The starting design, an antibody Fv, sat against the toxin HicA with its heavy-chain loops along a helix end and the adjoining strands, and its light-chain loops on a neighbouring hydrophobic patch. All structures and outcomes described here were predicted by a structural model and remain plausible but untested.

Target: MTTPQKYRDVARFLRSRGWERTRQRGSHEVWSRTGGGAAFTLAQHRGEVSPGLIRQLQAAFDDTPSEWN

Starting design: VH: EVQLVQSGAEVKKPGASVKVSCKASGYTFTKLHIHWVRQAPGQGLEWIGGIYPGSGYTKYRQKFQGRVTMTADTSTSTVYMELSSLRSEDTAVYYCARGNPRDYDTYKNDGLAVWGQGTLVTVSS VL: DVQVTQSPSSLSASVGDRVTITCRSSQSRHRGFIKFSVSWYLHKPGKAPQLLIYEISNRASGVPDRFSGSGSGTDFTLTISSLQPEDFATYYCMQSYFESLTFGQGTKVEIK

Folding the sequences together gives this model.
């Protein structure tokens, strides 16, 4: 069962893969990487990323932390 | 000035491995992805994979998974691509290429703007 | 994996002609929360590929304004408004999706 994750942990994971926050509009952030990555939007609420968005990240990344399960 | 300088041409036999180097200069090596792209004779460009030198994280095209390894040496600002179990169809010019820096004002984040000179790898019996 | 198909595979044109090359992706630009990007390259034998257009429509530094890019959804276009002798080359689109890159098969442009 996927649970909410702390924003800081999700951000650290993304930065380890070369993603950076490139824009912020309120609670929504655009994350992108150099050299052919797609951009995506990350939202947080009270320092957490929702389980729905975590599931989307798990489907997109090969190797998300097992703690996100 | 940003440069990617690759190692010289290689001639290999089927079943061998080849390791091509790509030395980067003129920018912060750990902050930008390096990709490997090849072109076999009479064929188009083919992406092999990429590496983020800051963490060593790699992503490979599925068809190369299990045969390719990319590594980065931050002390020499050099990326390596090793391709094993070579076949004649691996004969190609291999390029390293760097992604664009981020542009905060326009949200632009792609394009392979800087390319190495290419390394010919010939696989023949 | 994402498939990227260019058309035509080759074409012949005269200096001064308007040339259009299309690139079709098997995935929409906006699939779920992830957006992909399209870039265009020029490649001549014996030289490294050269970036022409990034993020669909932005010209790279030093690229003449006769080159333009457009598109949305799954369909993207490179246009050369007035073909010059130095534009004889093979052109590639590249789609970047998340962490993976995919090149189209290329379009060879030959001067009549």
């Amino acid at each position: 069962m996927t649970t909410p994750q702390k924003y800081r942990d999700v951000a650290r994971f993304l930065r380890s893969r070369g993603w950076e926050r490139t824009r912020q509009r309120g609670s929504h952030e655009v994350w992108s990487r150099t050299g052919g990555g797609a951009a995506f939007t990350l939202a947080q609420h009270r320092g957490e990323v929702s389980p729905g968005l975590i599931r989307q990240l798990q489907a997109a990344f090969d190797d998300t932390p097992s703690e996100w399960n | 000035e940003v440069q990617l300088v690759q190692s010289g041409a290689e001639v290999k036999k089927p079943g061998a491995s080849v390791k091509v180097s790509c030395k980067a200069s003129g920018y912060t090596f750990t902050k930008l992805h390096i990709h490997w792209v090849r072109q076999a004779p009479g064929q188009g460009l083919e992406w092999i994979g990429g590496i983020y030198p800051g963490s060593g994280y790699t992503k490979y095209r599925q068809k190369f998974q299990g045969r390719v390894t990319m590594t980065a040496d931050t002390s020499t600002s050099t990326v390596y691509m090793e391709l094993s179990s070579l076949r004649s169809e691996d004969t190609a010019v291999y390029y390293c290429a760097r992604g664009n820096p981020r542009d905060y004002d326009t949200y632009k984040n792609d394009g392979l703007a800087v390319w190495g000179q290419g390394t010919l790898v010939t696989v023949s019996s | 994996d994402v498939q990227v198909t260019q058309s035509p595979s080759s074409l012949s044109a005269s200096v001064g002609d308007r040339v259009t090359i299309t690139c079709r992706s098997s995935q929409s630009r906006h699939r779920g929360f992830i957006k992909f990007s399209v870039s265009w390259y020029l490649h001549k034998p014996g030289k490294a590929p050269q970036l022409l257009i990034y993020e669909i429509s932005n010209r790279a530094s030093g690229v003449p304004d006769r080159f333009s890019g457009s598109g949305s959804g799954t369909d993207f276009t490179l246009t050369i408004s007035s073909l010059q002798p130095e534009d004889f080359a093979t052109y590639y689109c590249m789609q970047s999706y998340f962490e993976s890159l995919t090149f189209g098969q290329g379009t060879k442009v030959e001067i009549k």

Numbering runs sequentially along each chain. Binder residues are marked heavy or light, and contact partners without that mark belong to HicA. Heavy His33, Tyr52 and Tyr57 gathered around Arg17 and Gly18, while heavy Lys59 paired with Asp62. Light Phe33 and Ile34 rested on Phe40, and light Phe98 on Ala60. Each step was made on, and compared with, the best design so far, called the reference.

## Step 1: Light 33

Changing light Phe33 to His left predicted affinity about the same. The phenyl ring had lain against Phe40, Gln56 and Leu57. Histidine touched Leu53 and Gln56 and made a backbone hydrogen bond with Thr41, perhaps offsetting the lost packing. The starting design remained the reference.

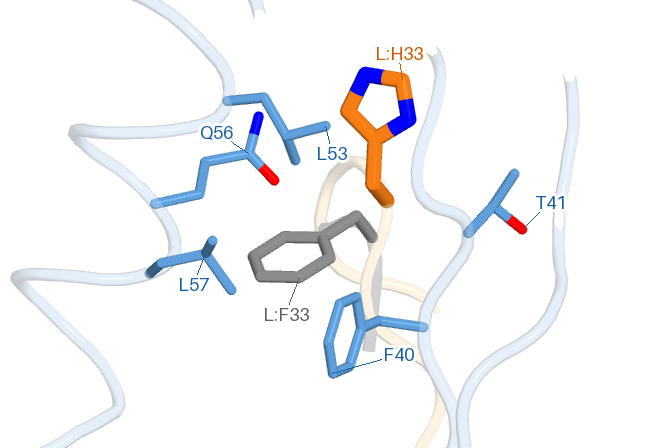
Light Phe33 (gray) to His (orange), with target Phe40, Thr41, Leu53, Gln56 and Leu57 in blue. Throughout, dashed lines are the polar contacts of just the one model drawn; a bond that most other predictions lack is treated as absent in the text.

## Step 2: Heavy 102 and 109

Heavy Arg102 to Ile and heavy Asn109 to His gave a predicted gain, and both were carried forward. Isoleucine kept arginine's contacts with Glu20 and Thr22 and added Ser32 and Thr34. Histidine settled against Ser32 and Gly37, which asparagine had only grazed. Closer packing probably helped, though neither substitution was tested alone.

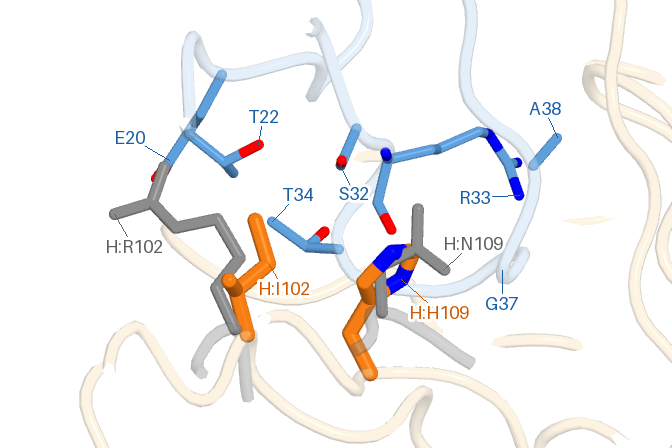
Heavy Arg102 to Ile and Asn109 to His, with target Glu20, Thr22, Ser32, Thr34 and Gly37.

## Step 3: Heavy 59 and 110

With heavy Lys59 to Asn and heavy Asp110 to Tyr, predicted affinity decreased. Lysine's salt bridge to Asp62 and aspartate's contact with Gly37 disappeared, and neither replacement engaged the target steadily. Losing the charge pair was a likely cost, and the reference stood.

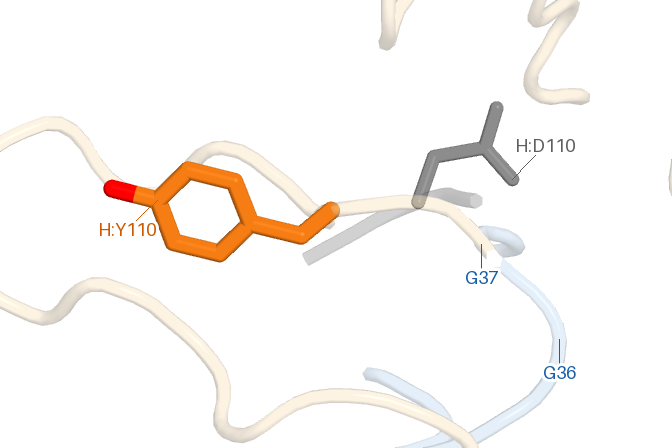
Heavy Asp110 to Tyr, with target Gly36 and Gly37.

## Step 4: Light 33 and 37

Light Phe33 to Asn and light Ser37 to Asn made little predicted difference and were not kept. Light Asn33 retained Phe40, released Leu53 and Leu57, and hydrogen-bonded to Thr41 and Gln56. Light Asn37 bonded to the backbone of Gly37, which serine had simply touched. Polar contacts apparently compensated for hydrophobic ones.

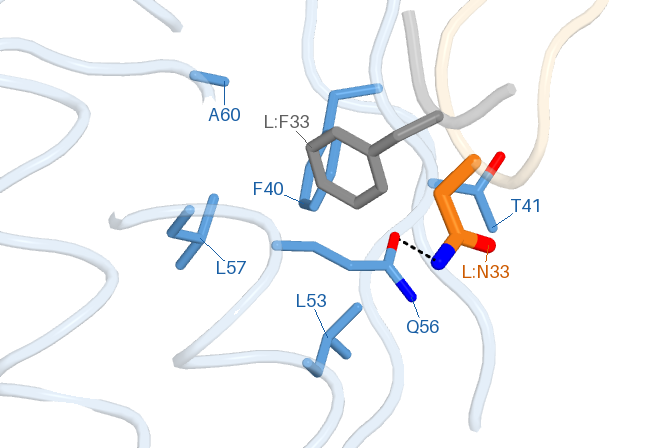
Light Phe33 to Asn, with target Phe40, Thr41, Leu53, Gln56 and Leu57.

## Step 5: Heavy 52 and 101

Heavy Tyr52 to Val and heavy Pro101 to Leu brought a large predicted loss and were discarded. Valine retained Arg17 and Gly18 but no longer reached Ser16, and heavy Tyr57 and Tyr104 lost their hydrogen bonds to Arg17 and Glu20, respectively. Neither residue at heavy 101 made steady contact, although proline's rigidity may have shaped the loop.

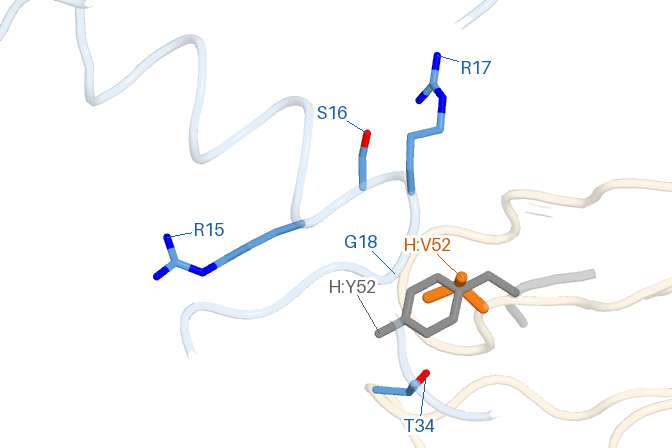
Heavy Tyr52 to Val, with target Ser16, Arg17 and Gly18.

## Step 6: Light 98

When light Phe98 was changed to Ala, predicted affinity increased, making this the reference. Phenylalanine had contacted Trp19, Phe40, Ala60 and Phe61. Alanine kept only the last two, but its backbone bonded to Arg33, and light Glu99 traded a hydrogen bond with Trp19 for one with the Asp62 backbone. Less bulk seemingly let the loop settle more favorably.

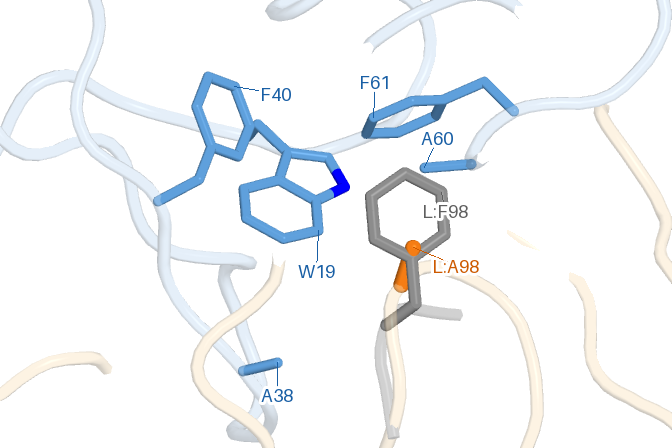
Light Phe98 to Ala, with target Trp19, Phe40, Ala60 and Phe61.

## Step 7: Heavy 52 and 102

Heavy Tyr52 to His with heavy Ile102 to Ser sharply decreased predicted affinity, so neither was kept. Histidine held Gly18 but lost Ser16 and Arg17. Serine only skimmed Thr22, Ser32 and Thr34, where isoleucine had packed. Both smaller side chains covered less target, and either could have caused the loss.

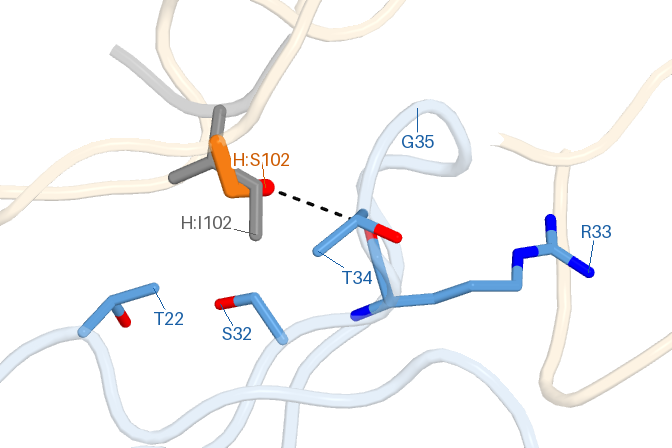
Heavy Ile102 to Ser, with target Thr22, Ser32 and Thr34.

## Step 8: Heavy 57 and light 98

Heavy Tyr57 to Ser and light Ala98 to Val produced a large predicted loss and were set aside. Both positions kept their partners, so direct contacts did not explain the result. Elsewhere, light Ile34 left Ala60 and light Glu99 lost its bond to Asp62, suggesting that branched valine may have displaced the loops.

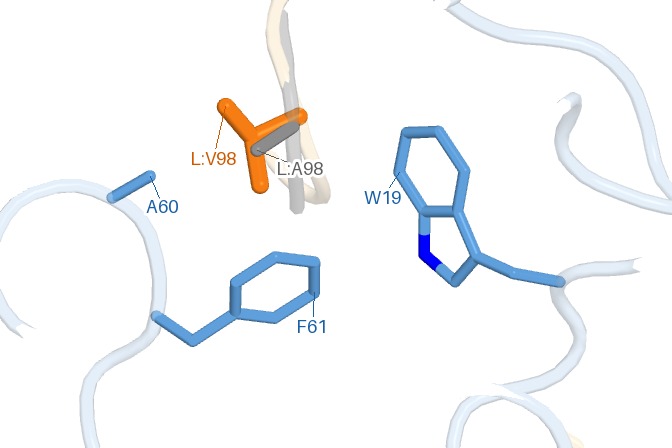
Light Ala98 to Val, with target Trp19, Ala60 and Phe61.

## Step 9: Heavy 107

Substituting heavy Tyr107 to Asp left predicted affinity essentially level and the reference in place. Tyrosine had rested on Thr22 and Arg23. Aspartate hydrogen-bonded to the first and formed a salt bridge with the second, perhaps only repaying the cost of stripping water from its charge.

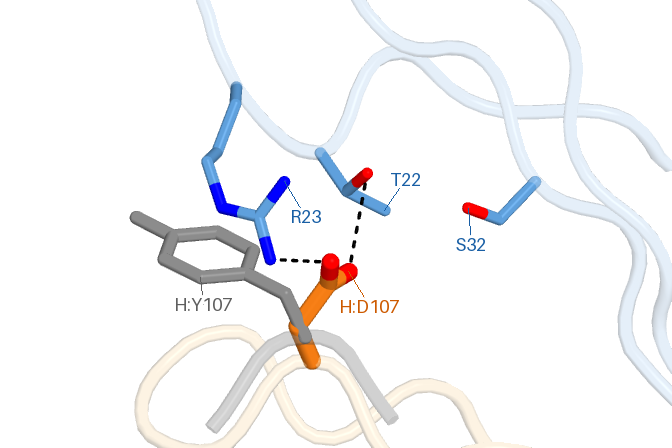
Heavy Tyr107 to Asp, with target Thr22, Arg23 and Ser32.

## Step 10: Heavy 107 again

Heavy Tyr107 to Gly was also neutral in the prediction and was not adopted. Glycine gave up Thr22 and scarcely reached Arg23. Since a ring, an acid and no side chain all fared alike, this position probably contributed little.

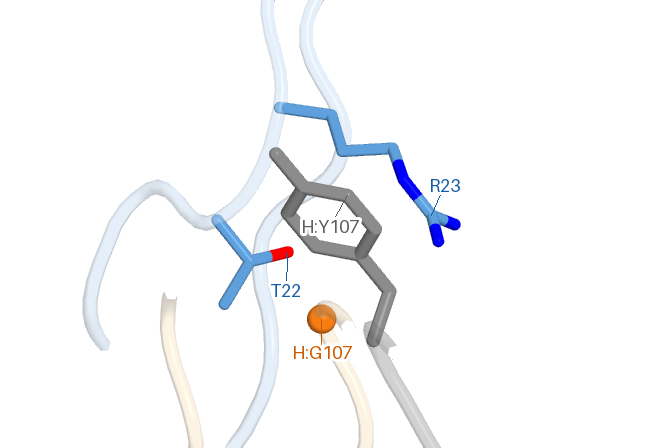
Heavy Tyr107 to Gly, with target Thr22 and Arg23.

## Step 11: Heavy 55 and 110

Heavy Ser55 to Gln and heavy Asp110 to Tyr yielded no clear predicted change, and the reference stayed. Glutamine replaced serine's hydrogen bond to the Ser16 backbone with packing, while tyrosine, like aspartate, merely brushed Gly36 and Gly37. Tolerance of this tyrosine pointed to the removal of heavy Lys59 as the likelier cost in step 3.

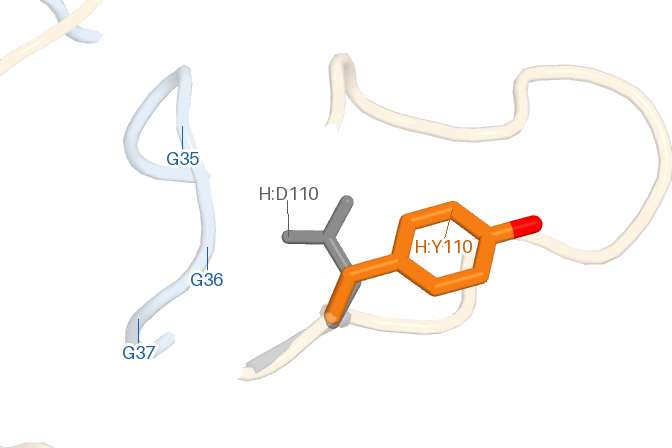
Heavy Asp110 to Tyr, with target Gly35, Gly36 and Gly37.

## Step 12: Heavy 32 and 102

Heavy Leu32 to Phe and heavy Ile102 to Leu led to a predicted loss and were dropped. Phenylalanine kept Thr34 and added Gly35, but heavy Leu102 lost isoleucine's hold on Thr22, Ser32 and Thr34. Because the two are isomers, shape may have mattered at heavy 102 beyond hydrophobicity, though the added ring could also have shifted the fit.

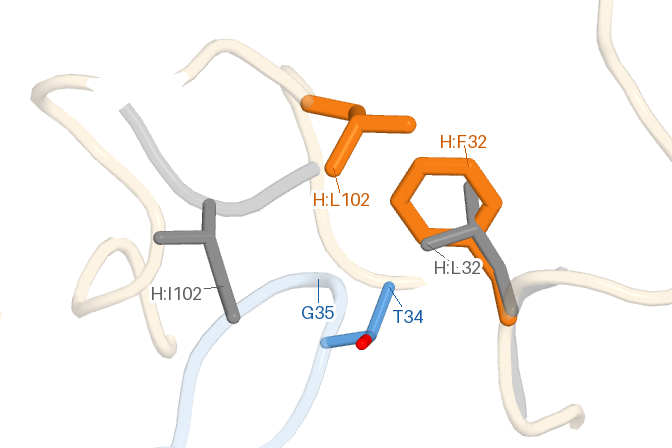
Heavy Leu32 to Phe and Ile102 to Leu, with target Thr34 and Gly35 and the old binder overlaid on the new pose.

## Step 13: Light 33 and 96

After light Phe33 to Tyr and light Ser96 to Arg, predicted affinity decreased steeply, and the reference held. Tyrosine made backbone hydrogen bonds but left Phe40 and Leu57. Serine had hydrogen-bonded to Arg33, whereas arginine placed a second positive charge beside it. Given the earlier tolerance at light 33, repulsion was the likelier cause.

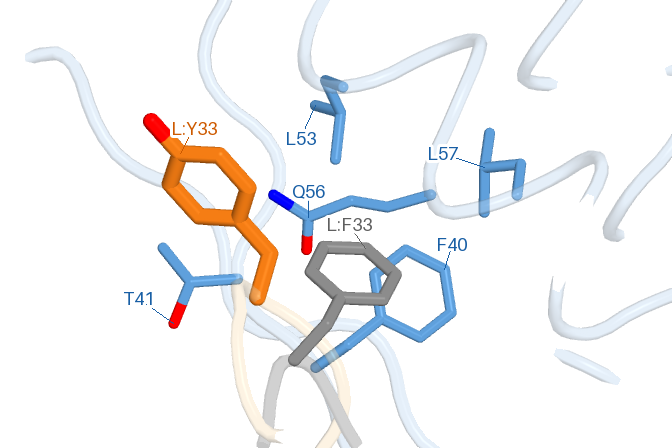
Light Phe33 to Tyr, with target Phe40, Thr41, Leu53, Gln56 and Leu57.

## Step 14: Heavy 101 and light 98

Heavy Pro101 to Gln and light Ala98 to Tyr caused a large predicted loss and were not retained. Glutamine added only a glancing contact with Thr34. Tyrosine kept Arg33 and Ala60 but lost Phe61, and the light Ile34 and Glu99 contacts broken in step 8 broke again. Crowding, a loosened heavy loop or both could have been responsible.

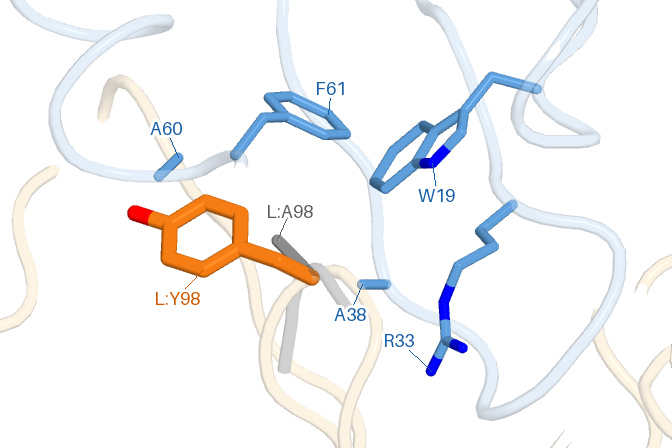
Light Ala98 to Tyr, with target Trp19, Arg33, Ala60 and Phe61.

## Step 15: Heavy 110 and light 101

Heavy Asp110 to Ser and light Leu101 to Glu delivered a predicted gain and entered the reference. Serine, like aspartate, lay loosely by Gly35 to Gly37. Glutamate formed a salt bridge with Arg33, which leucine had hardly reached, although light Ala98 lost its bond to that residue. The new charge pair was a plausible, though not isolated, cause.

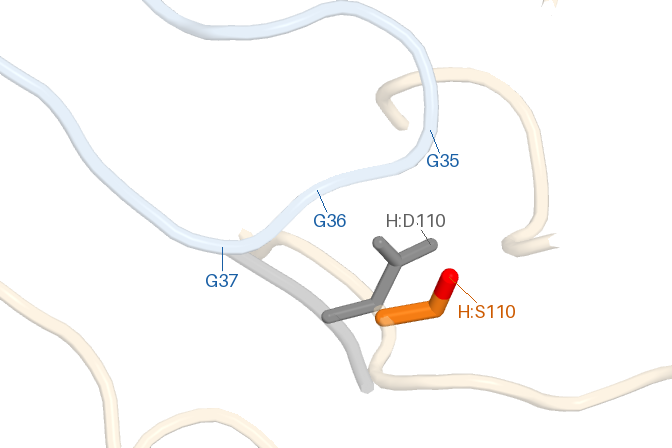
Heavy Asp110 to Ser, with target Gly35, Gly36 and Gly37.

## What the predictions favored

The design from step 15 ranked best, with a large predicted gain over the start. It carried heavy Ile102, His109 and Ser110 with light Ala98 and Glu101.

Final design: VH: EVQLVQSGAEVKKPGASVKVSCKASGYTFTKLHIHWVRQAPGQGLEWIGGIYPGSGYTKYRQKFQGRVTMTADTSTSTVYMELSSLRSEDTAVYYCARGNPIDYDTYKHSGLAVWGQGTLVTVSS VL: DVQVTQSPSSLSASVGDRVTITCRSSQSRHRGFIKFSVSWYLHKPGKAPQLLIYEISNRASGVPDRFSGSGSGTDFTLTISSLQPEDFATYYCMQSYAESETFGQGTKVEIK

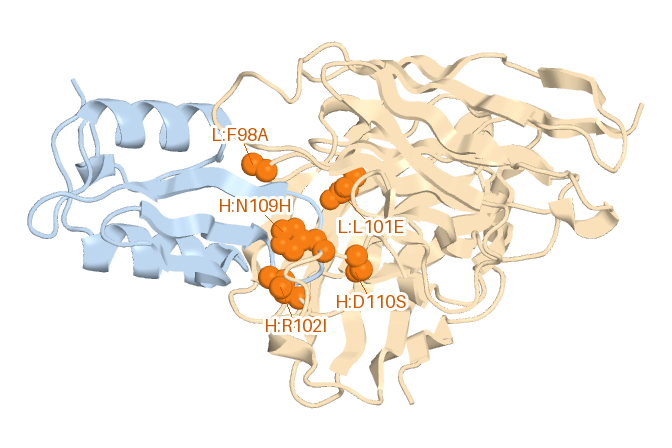
The final complex, with target pale blue, binder pale orange and side chains differing from the start as orange spheres.

The predictions favored tyrosines at heavy 52 and 57 around Arg17, beside the unvaried heavy His33, and a branched hydrophobic isoleucine at heavy 102, with heavy His109, against Ser32. They also favored complementary charges, with heavy Lys59 facing Asp62 and light Glu101 facing Arg33. These preferences rested on paired substitutions; the one isolated gain came from a small side chain at light 98, against Ala60 and Phe61.

Heavy 107 and light 33 tolerated varied chemistry. The changes to avoid appeared to be bulk at light 98, positive charge beside Arg33, smaller residues at heavy 52, serine or leucine at heavy 102, and possibly any loss of heavy Pro101.